User: What surface does this nanobody cover on its target, a GntR C-terminal domain-containing protein from Mycobacterium?

Target: MTKRDLADVANVQAHVGGELAARAAISISDQQLRGLRQIQAQLEEAYAADDDERTVQLNHEFHRAINIAADSPKLAQLMSQITRYAPESVFPSIEHWPARAIKHHRRILSALAKHDDKLARAAMADHLAASAIPLIDHLIARGVVAEGGALGTSRPGRS

Starting nanobody: QVQLVESGGGSVQAGGSLRLSCAASGRTFSKYDMAWFRQAPGKERENVAVIGTTGIVTYYAESVKGRFTISRDNAKNTVYLQMNSLKPEDTAVYYCAAILQGPVIRFRPEDYDYWGQGTQVTVSS

This is the structural model for those sequences.
């Protein structure tokens, strides 16, 4: 896995994730929106408590809830395949990531509550793109990924 | 490691209801996505429903939407499947399955690491 490979995956994730969020904005029910708000509230509590493991789990729940609300099983499955190449489990150990993610999540929630598919697309794509940069830098700093395209020793992303 | 035991299967007339339970072992139940699968004679095992670690995120196969409800109680290490308005085509062995939570929901039997032994559900017309 090279730096270019990670950037390519991140770009596709941002595009596909944005499309899923746009579809979720159209299809999301009031019950699903309430559930997403509960997940977000628990995520903010976990972050305030420095509970990294729970923060990661609730971040996954947030995105999975949106992807299900999109009512697009094949597109969500494709997102799953893309995600196997980027290990998101390290995000809580990346400095400042949780605070940035919380701000992005709030903008995404606002778009979903308004059923604004264009805003949801942009907010989710921005969130995923902004999350990728510090992830890639973190992996390079730990020697998992080589900057110049030289092969690292990393495993493929977890499913 | 997780061990799963299903219960609540049986026979019921079409239009009836059943509630399946799946008792899970281990202190890490809250870290697992839980799912129900079913397998009718001569058919492949298929996903029925999935529930995320918090109990908030749920998925249902189209054939059961509106009739089945998945839920979980993390304090009791138990997942449930409430099955209403049962049809003869719901006849199958129902399996509880678990996988460690990841960034996406999993739907295929080969994605799941831990399985119960199954409980028979028979719906007569």
């Amino acid at each position: 896995m090279t730096k270019r490979d990670l950037a390519d995956v991140a770009n596709v994730q941002a595009h596909v994730g944005g499309e899923l969020a746009a579809r979720a904005a159209i299809s999301i029910s009031d019950q699903q929106l309430r559930g997403l708000r509960q997940i977000q509230a628990q995520l903010e509590e976990a972050y305030a408590a420095d509970d990294d493991e729970r923060t990661v789990q609730l971040n996954h729940e947030f995105h999975r809830a949106i992807n299900i609300a999109a009512d697009s099983p094949k597109l969500a499955q494709l997102m799953s395949q893309i995600t196997r190449y980027a290990p998101e489990s390290v995000f809580p150990s990346i400095e400042h990531w949780p605070a940035r993610a919380i701000k992005h999540h709030r903008r995404i929630l606002s778009a979903l509550a308004k059923h604004d598919d264009k805003l949801a697309r942009a907010a989710m794509a921005d969130h995923l793109a902004a999350s990728a940069i510090p992830l890639i830098d973190h992996l390079i700093a730990r020697g998992v990924v080589a900057e110049g395209g030289a092969l690292g020793t990393s495993r493929p992303g977890r499913s | 490691q997780v061990q799963l035991v299903e219960s609540g299967g049986g026979s019921v007339q079409a239009g009836g209801s059943l509630r399946l339970s799946c008792a899970a072992s281990g202190r890490t139940f809250s870290k697992y996505d839980m799912a129900w699968f079913r397998q009718a004679p001569g058919k492949e095992r298929e996903n029925v429903a999935v529930i995320g670690t918090t109990g908030i995120v749920t998925y249902y196969a189209e054939s059961v939407k509106g009739r089945f409800t998945i839920s979980r109680d993390n304090a009791k290490n138990t997942v449930y499947l409430q099955m209403n308005s049962l049809k003869p085509e719901d006849t199958a062995v129902y399996y509880c399955a678990a996988i460690l939570q990841g960034p996406v929901i999993r739907f295929r039997p080969e994605d799941y690491d831990y399985w119960g032994q199954g409980t028979q559900v028979t719906v007569s017309s």

Expert: It covers a helical surface where the target's charged E53, E61 and R64 lie alongside nonpolar I39, A65 and I68 and polar Q57, H60 and S80. Numbering runs sequentially along each chain, without an antibody scheme. All structures and binding effects here are computed, not measured.

User: The first trial changes the binder's D to N at position 33, V to F at position 57 and G to L at position 102. What happens?

Expert: D33 in CDR1 forms a salt bridge with target R64, V57 in CDR2 rests against A65, and the backbone of G102 in CDR3 hydrogen-bonds to R64. The variant comes out far behind in the prediction, with no reliable placement, and no single replacement can be blamed. The starting design remains the parent, meaning the best so far.

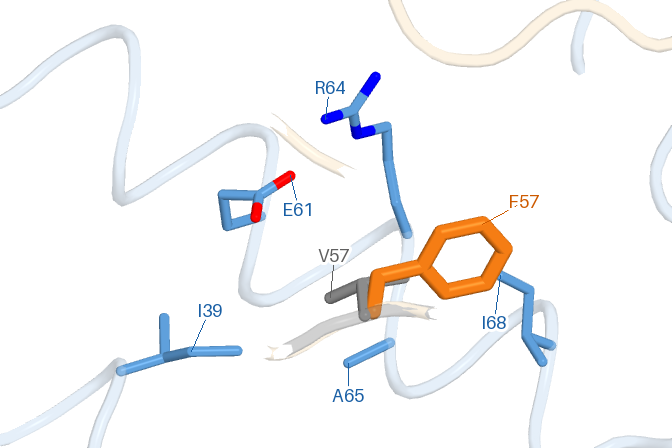
V to F at position 57, overlaid on the parent's pose, with the old side chain gray, the new orange, and target I39, E61, R64, A65 and I68 blue. Dashes in these pictures mark polar contacts in a single prediction; the discussion ignores those that don't recur across predictions.

User: What about G to N at position 52?

Expert: This CDR2 glycine only grazes target E61 and R64. The replacement is expected to reduce affinity sharply. No dependable complex emerges, perhaps because there is little room for a side chain.

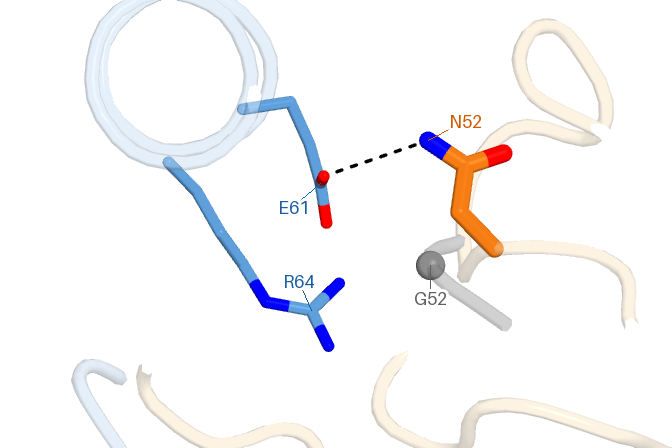
G to N at position 52, beside target E61 and R64.

User: And L to Y at position 100, Q to I at position 101 and D to E at position 111?

Expert: Of these CDR3 residues, only Q101 steadily engages the target, lying against Q57, H60 and R64 and hydrogen-bonding to H60 and the Q57 backbone. The set comes out behind in the prediction. Y100 gains a hydrogen bond to target E53 and E111 brushes R84, while binder I56 loses target Q38. I101 keeps the packing and adds E61, but its side chain cannot hydrogen-bond, which may contribute.

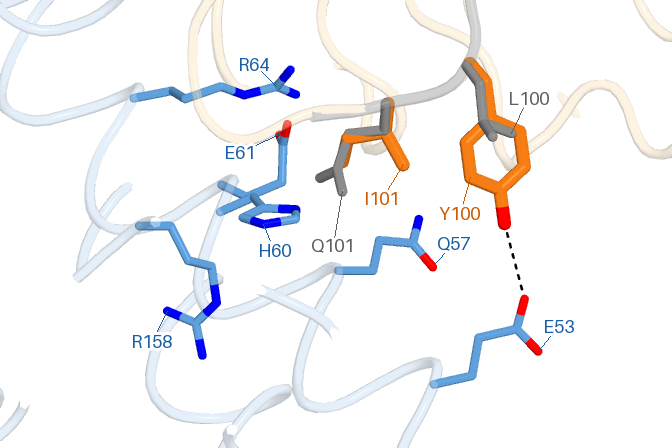
Q to I at position 101 and L to Y at position 100, with target E53, Q57, H60, E61 and R64.

User: How does I to D at position 105 fare?

Expert: I105 in CDR3 sits against target R64 and I68. Aspartate falls far behind in the prediction, leaving the pose uncertain. Despite the nearby arginine, burying a charge beside I68 is probably costly.

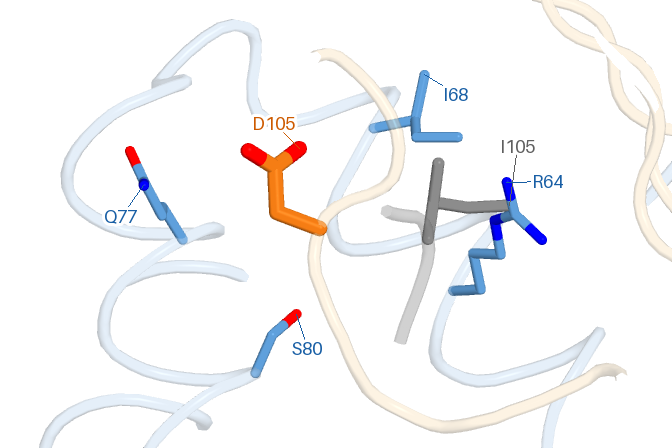
I to D at position 105, near target R64, I68, Q77 and S80.

User: What does V to L at position 57 do?

Expert: Valine touches target A65, and leucine is expected to reduce affinity greatly. It reaches I39 and E61 as well, but binder Q101 loses its hydrogen bonds and its contact with target R64. The extra bulk may shift the nanobody, trading polar contacts elsewhere for local packing.

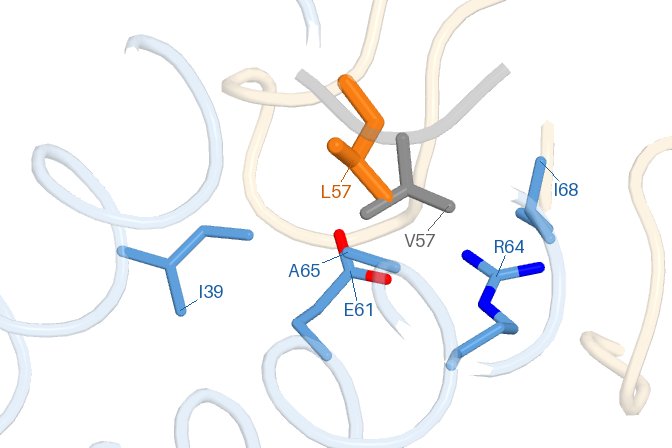
V to L at position 57, among target I39, E61, R64, A65 and I68.

User: And R to G at position 106?

Expert: R106 in CDR3 hydrogen-bonds to target S80. This trial comes out far behind in the prediction and yields no trustworthy pose. Besides removing the side chain, glycine may make the loop too flexible.

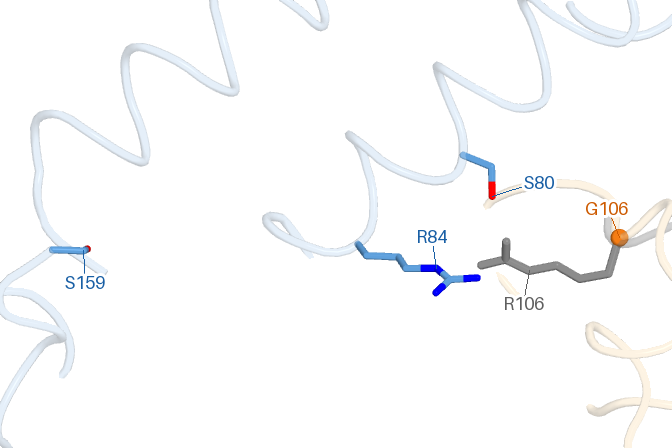
R to G at position 106, with target S80 and R84.

User: What about L to Y at position 100 alone?

Expert: L100 has no stable contact with the target. Tyrosine is expected to reduce affinity steeply, with no clear docking. That is a larger setback than when positions 101 and 111 change with it, and the contacts do not explain why.

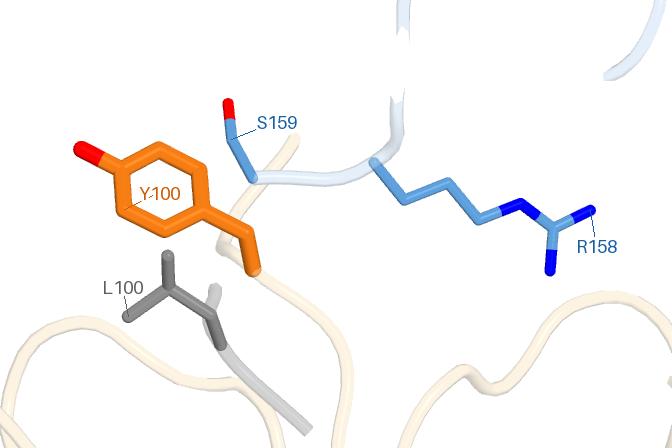
L to Y at position 100, with target R158 and S159.

User: How about T to Y at position 54?

Expert: T54 in CDR2 touches and hydrogen-bonds to target E61. Tyrosine comes out ahead in the prediction, and this variant becomes the parent. Y54 hydrogen-bonds to target Q57 and lies across Q57, L58 and E61, while binder F107 gains contact with target I68. The ring plausibly helps by covering more of the helix while retaining a polar tip.

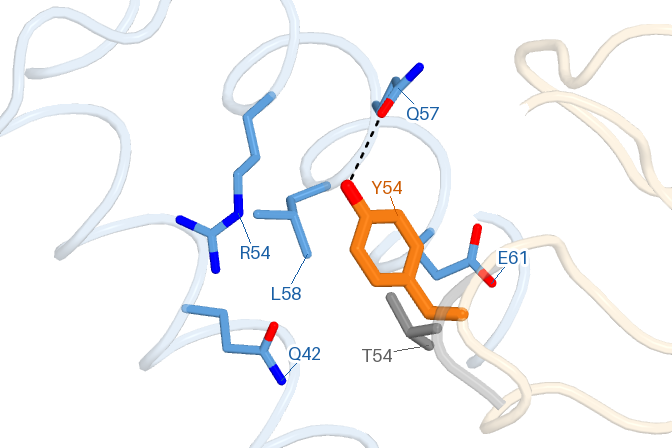
T to Y at position 54, beside target Q57, L58 and E61.

User: What follows from K to Y at position 31, P to Q at position 103 and F to W at position 107?

Expert: K31 in CDR1 forms a salt bridge with target E53. In CDR3, P103 meets target H60 and T83, and F107 meets I68 and Q77. The combination lands far behind the new parent in the prediction, without a settled pose. Lost charge pairing, a looser loop or crowding could each contribute.

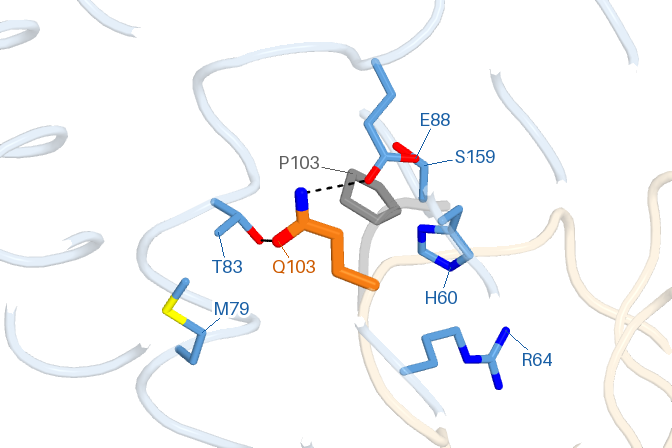
P to Q at position 103, near target H60, R64, M79 and T83.

User: And D to T at position 33?

Expert: D33 pairs with the positive charge of target R64. A large reduction in affinity is expected, and the binder cannot be placed reliably. Since this replacement stands alone, it suggests that the salt bridge matters, as neutral threonine cannot supply it.

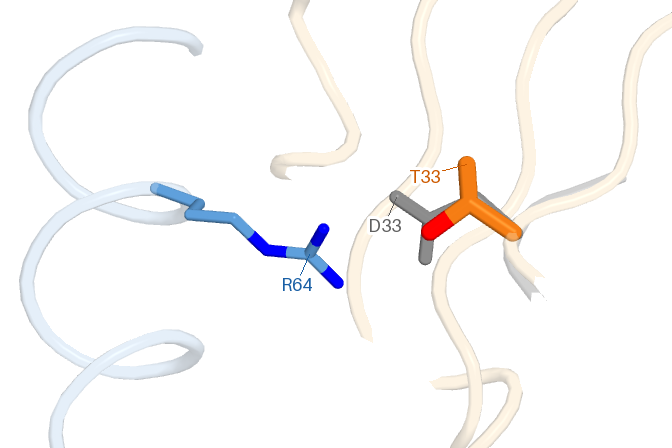
D to T at position 33, overlaid on the parent's pose beside target R64.

User: What about V to T at position 104 with R to W at position 108?

Expert: In CDR3, V104 rests on target S80, and R108 lies near the similarly charged target R84. The pair is expected to enhance affinity, and both carry forward. T104 hydrogen-bonds to S80 and touches T83, while W108 lies against target Q77. Binder R106 loses its S80 bond and its proximity to R84. The added hydroxyl, aromatic packing and reduced repulsion may all help, though their shares are unknown.

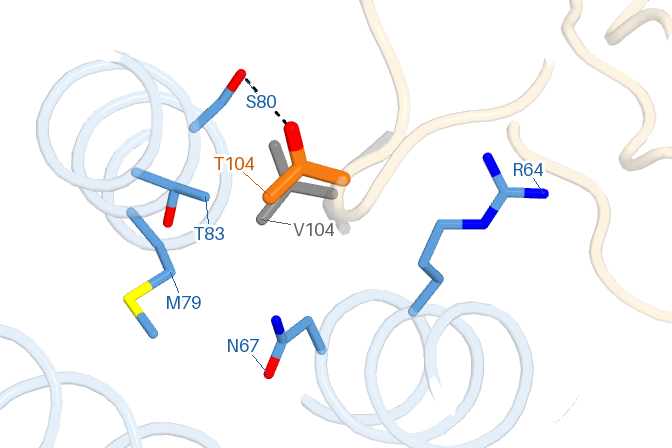
V to T at position 104, with target M79, S80 and T83.

User: How do T to S at position 53 and V to I at position 57 fare?

Expert: T53 in CDR2 skims target E61 and R64, while V57 now contacts E61, A65 and I68. The variant comes out far behind in the prediction, with its placement unresolved. This fits a size limit at position 57, although serine could also contribute.

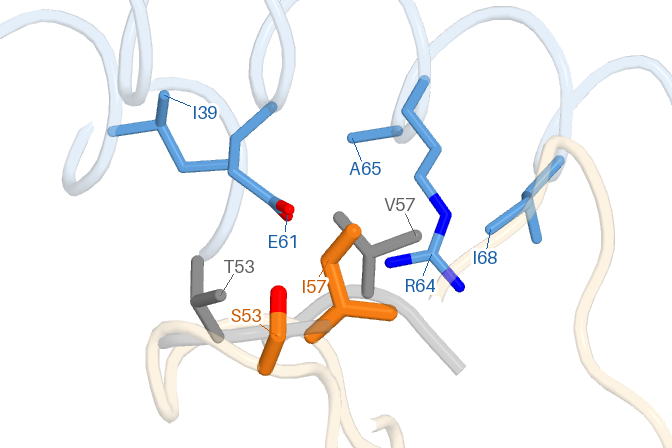
V to I at position 57 and T to S at position 53, with target I39, E61, R64, A65 and I68.

User: And G to D at position 52, T to Y at position 53 and T to L at position 58?

Expert: These CDR2 residues make only glancing contact, G52 and T53 with target E61 and R64, and T58 with I68. Together the replacements are expected to reduce affinity severely, and no convincing complex forms. Crowding at position 52 or repulsion from E61 is possible, but neither is isolated.

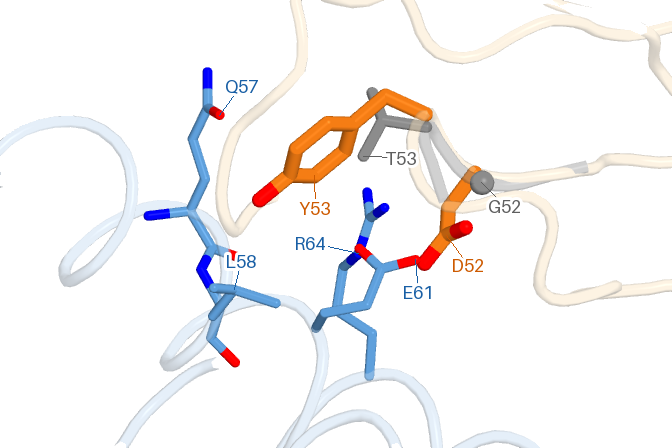
T to Y at position 53 and G to D at position 52, overlaid on the parent's pose near target Q57, L58, E61 and R64.

User: What of D to E at position 33, T to N at position 104 and F to E at position 107?

Expert: D33 pairs with target R64, T104 engages S80 and T83, and F107 nestles against I68, A76 and Q77. This trial comes out far behind in the prediction and gives no reliable structure. Putting a charge on a largely nonpolar patch is one plausible cause, and lengthening the other side chains may disturb their polar contacts.

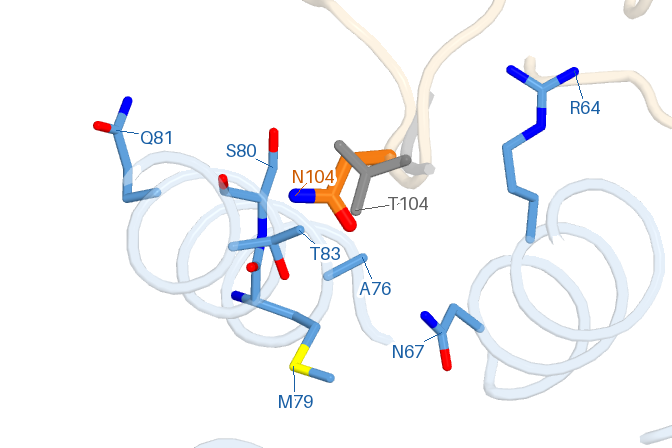
T to N at position 104, overlaid on the parent's pose near target M79, S80 and T83.

User: What happens with T to I at position 53, Y to T at position 54 and I to A at position 105?

Expert: T53 grazes target E61 and R64, Y54 hydrogen-bonds to Q57 and covers L58 and E61, and I105 touches R64 and I68. The set comes out ahead in the prediction and becomes the parent. I53 lies against target Q57 and E61, T54 regains its E61 hydrogen bond, and A105 fits against N67 and I68. Binder V57 and P103 gain backbone hydrogen bonds to target R64, although V57 loses some packing and binder K65 loses a salt bridge to target D71. Isoleucine may take over part of the tyrosine's role while alanine lets CDR3 settle closer, but the credit belongs to the group.

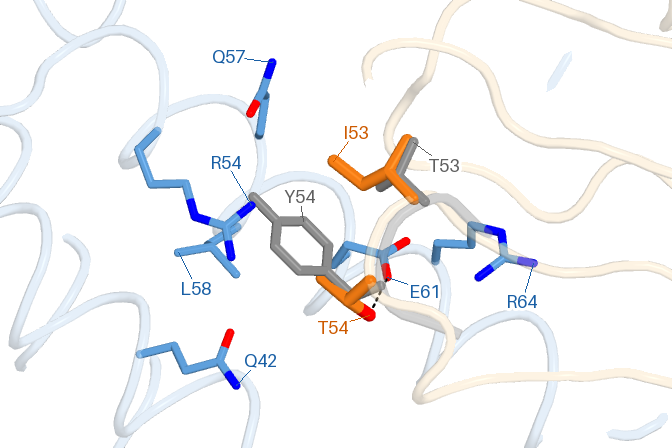
Y to T at position 54 and T to I at position 53, with target Q57, L58, E61 and R64.

User: And G to R at position 102?

Expert: In this parent, G102 only brushes target H60 and R64. Arginine is expected to reduce affinity substantially. It makes just faint contact with H60, R64 and R84, although binder Q101 and R106 regain hydrogen bonds to target Q57 and S80. The loop may need glycine's backbone freedom, which would also fit the earlier leucine variant.

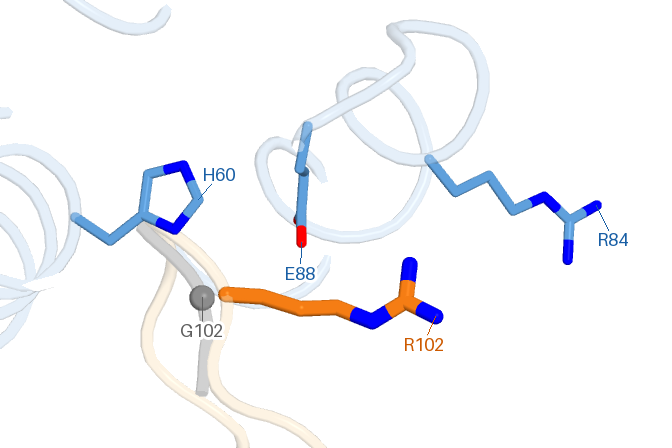
G to R at position 102, near target H60, R84 and E88.

User: Which design is best overall?

Expert: The current parent, which comes out far ahead of the start in the prediction and has a confidently modelled interface. It carries T to I at position 53, V to T at position 104, I to A at position 105 and R to W at position 108. Position 54 is threonine again.

Final nanobody: QVQLVESGGGSVQAGGSLRLSCAASGRTFSKYDMAWFRQAPGKERENVAVIGITGIVTYYAESVKGRFTISRDNAKNTVYLQMNSLKPEDTAVYYCAAILQGPTARFWPEDYDYWGQGTQVTVSS

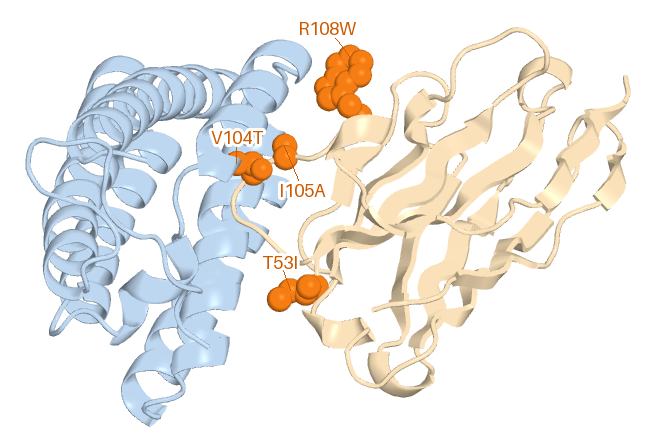
The final complex, with the target pale blue, the binder pale orange and side chains that differ from the start as orange spheres.

User: What does this target want from a binder?

Expert: The predictions favor aspartate at binder position 33 facing target R64, with K31 pairing with target E53 and Q101 hydrogen-bonding to H60. They favor covering target Q57 and E61, through either tyrosine at 54 or isoleucine at 53 beside threonine. In CDR3, the favored combination has proline at 103, a small hydroxyl side chain at 104 for target S80, a small nonpolar one at 105 against I68, and aromatics at 107 and 108 around I68, P73 and Q77, though much of that evidence comes from grouped replacements. They disfavor replacing the glycines at 52 and 102, enlarging V57, or introducing tyrosine at 100, aspartate at 105 or glycine at 106.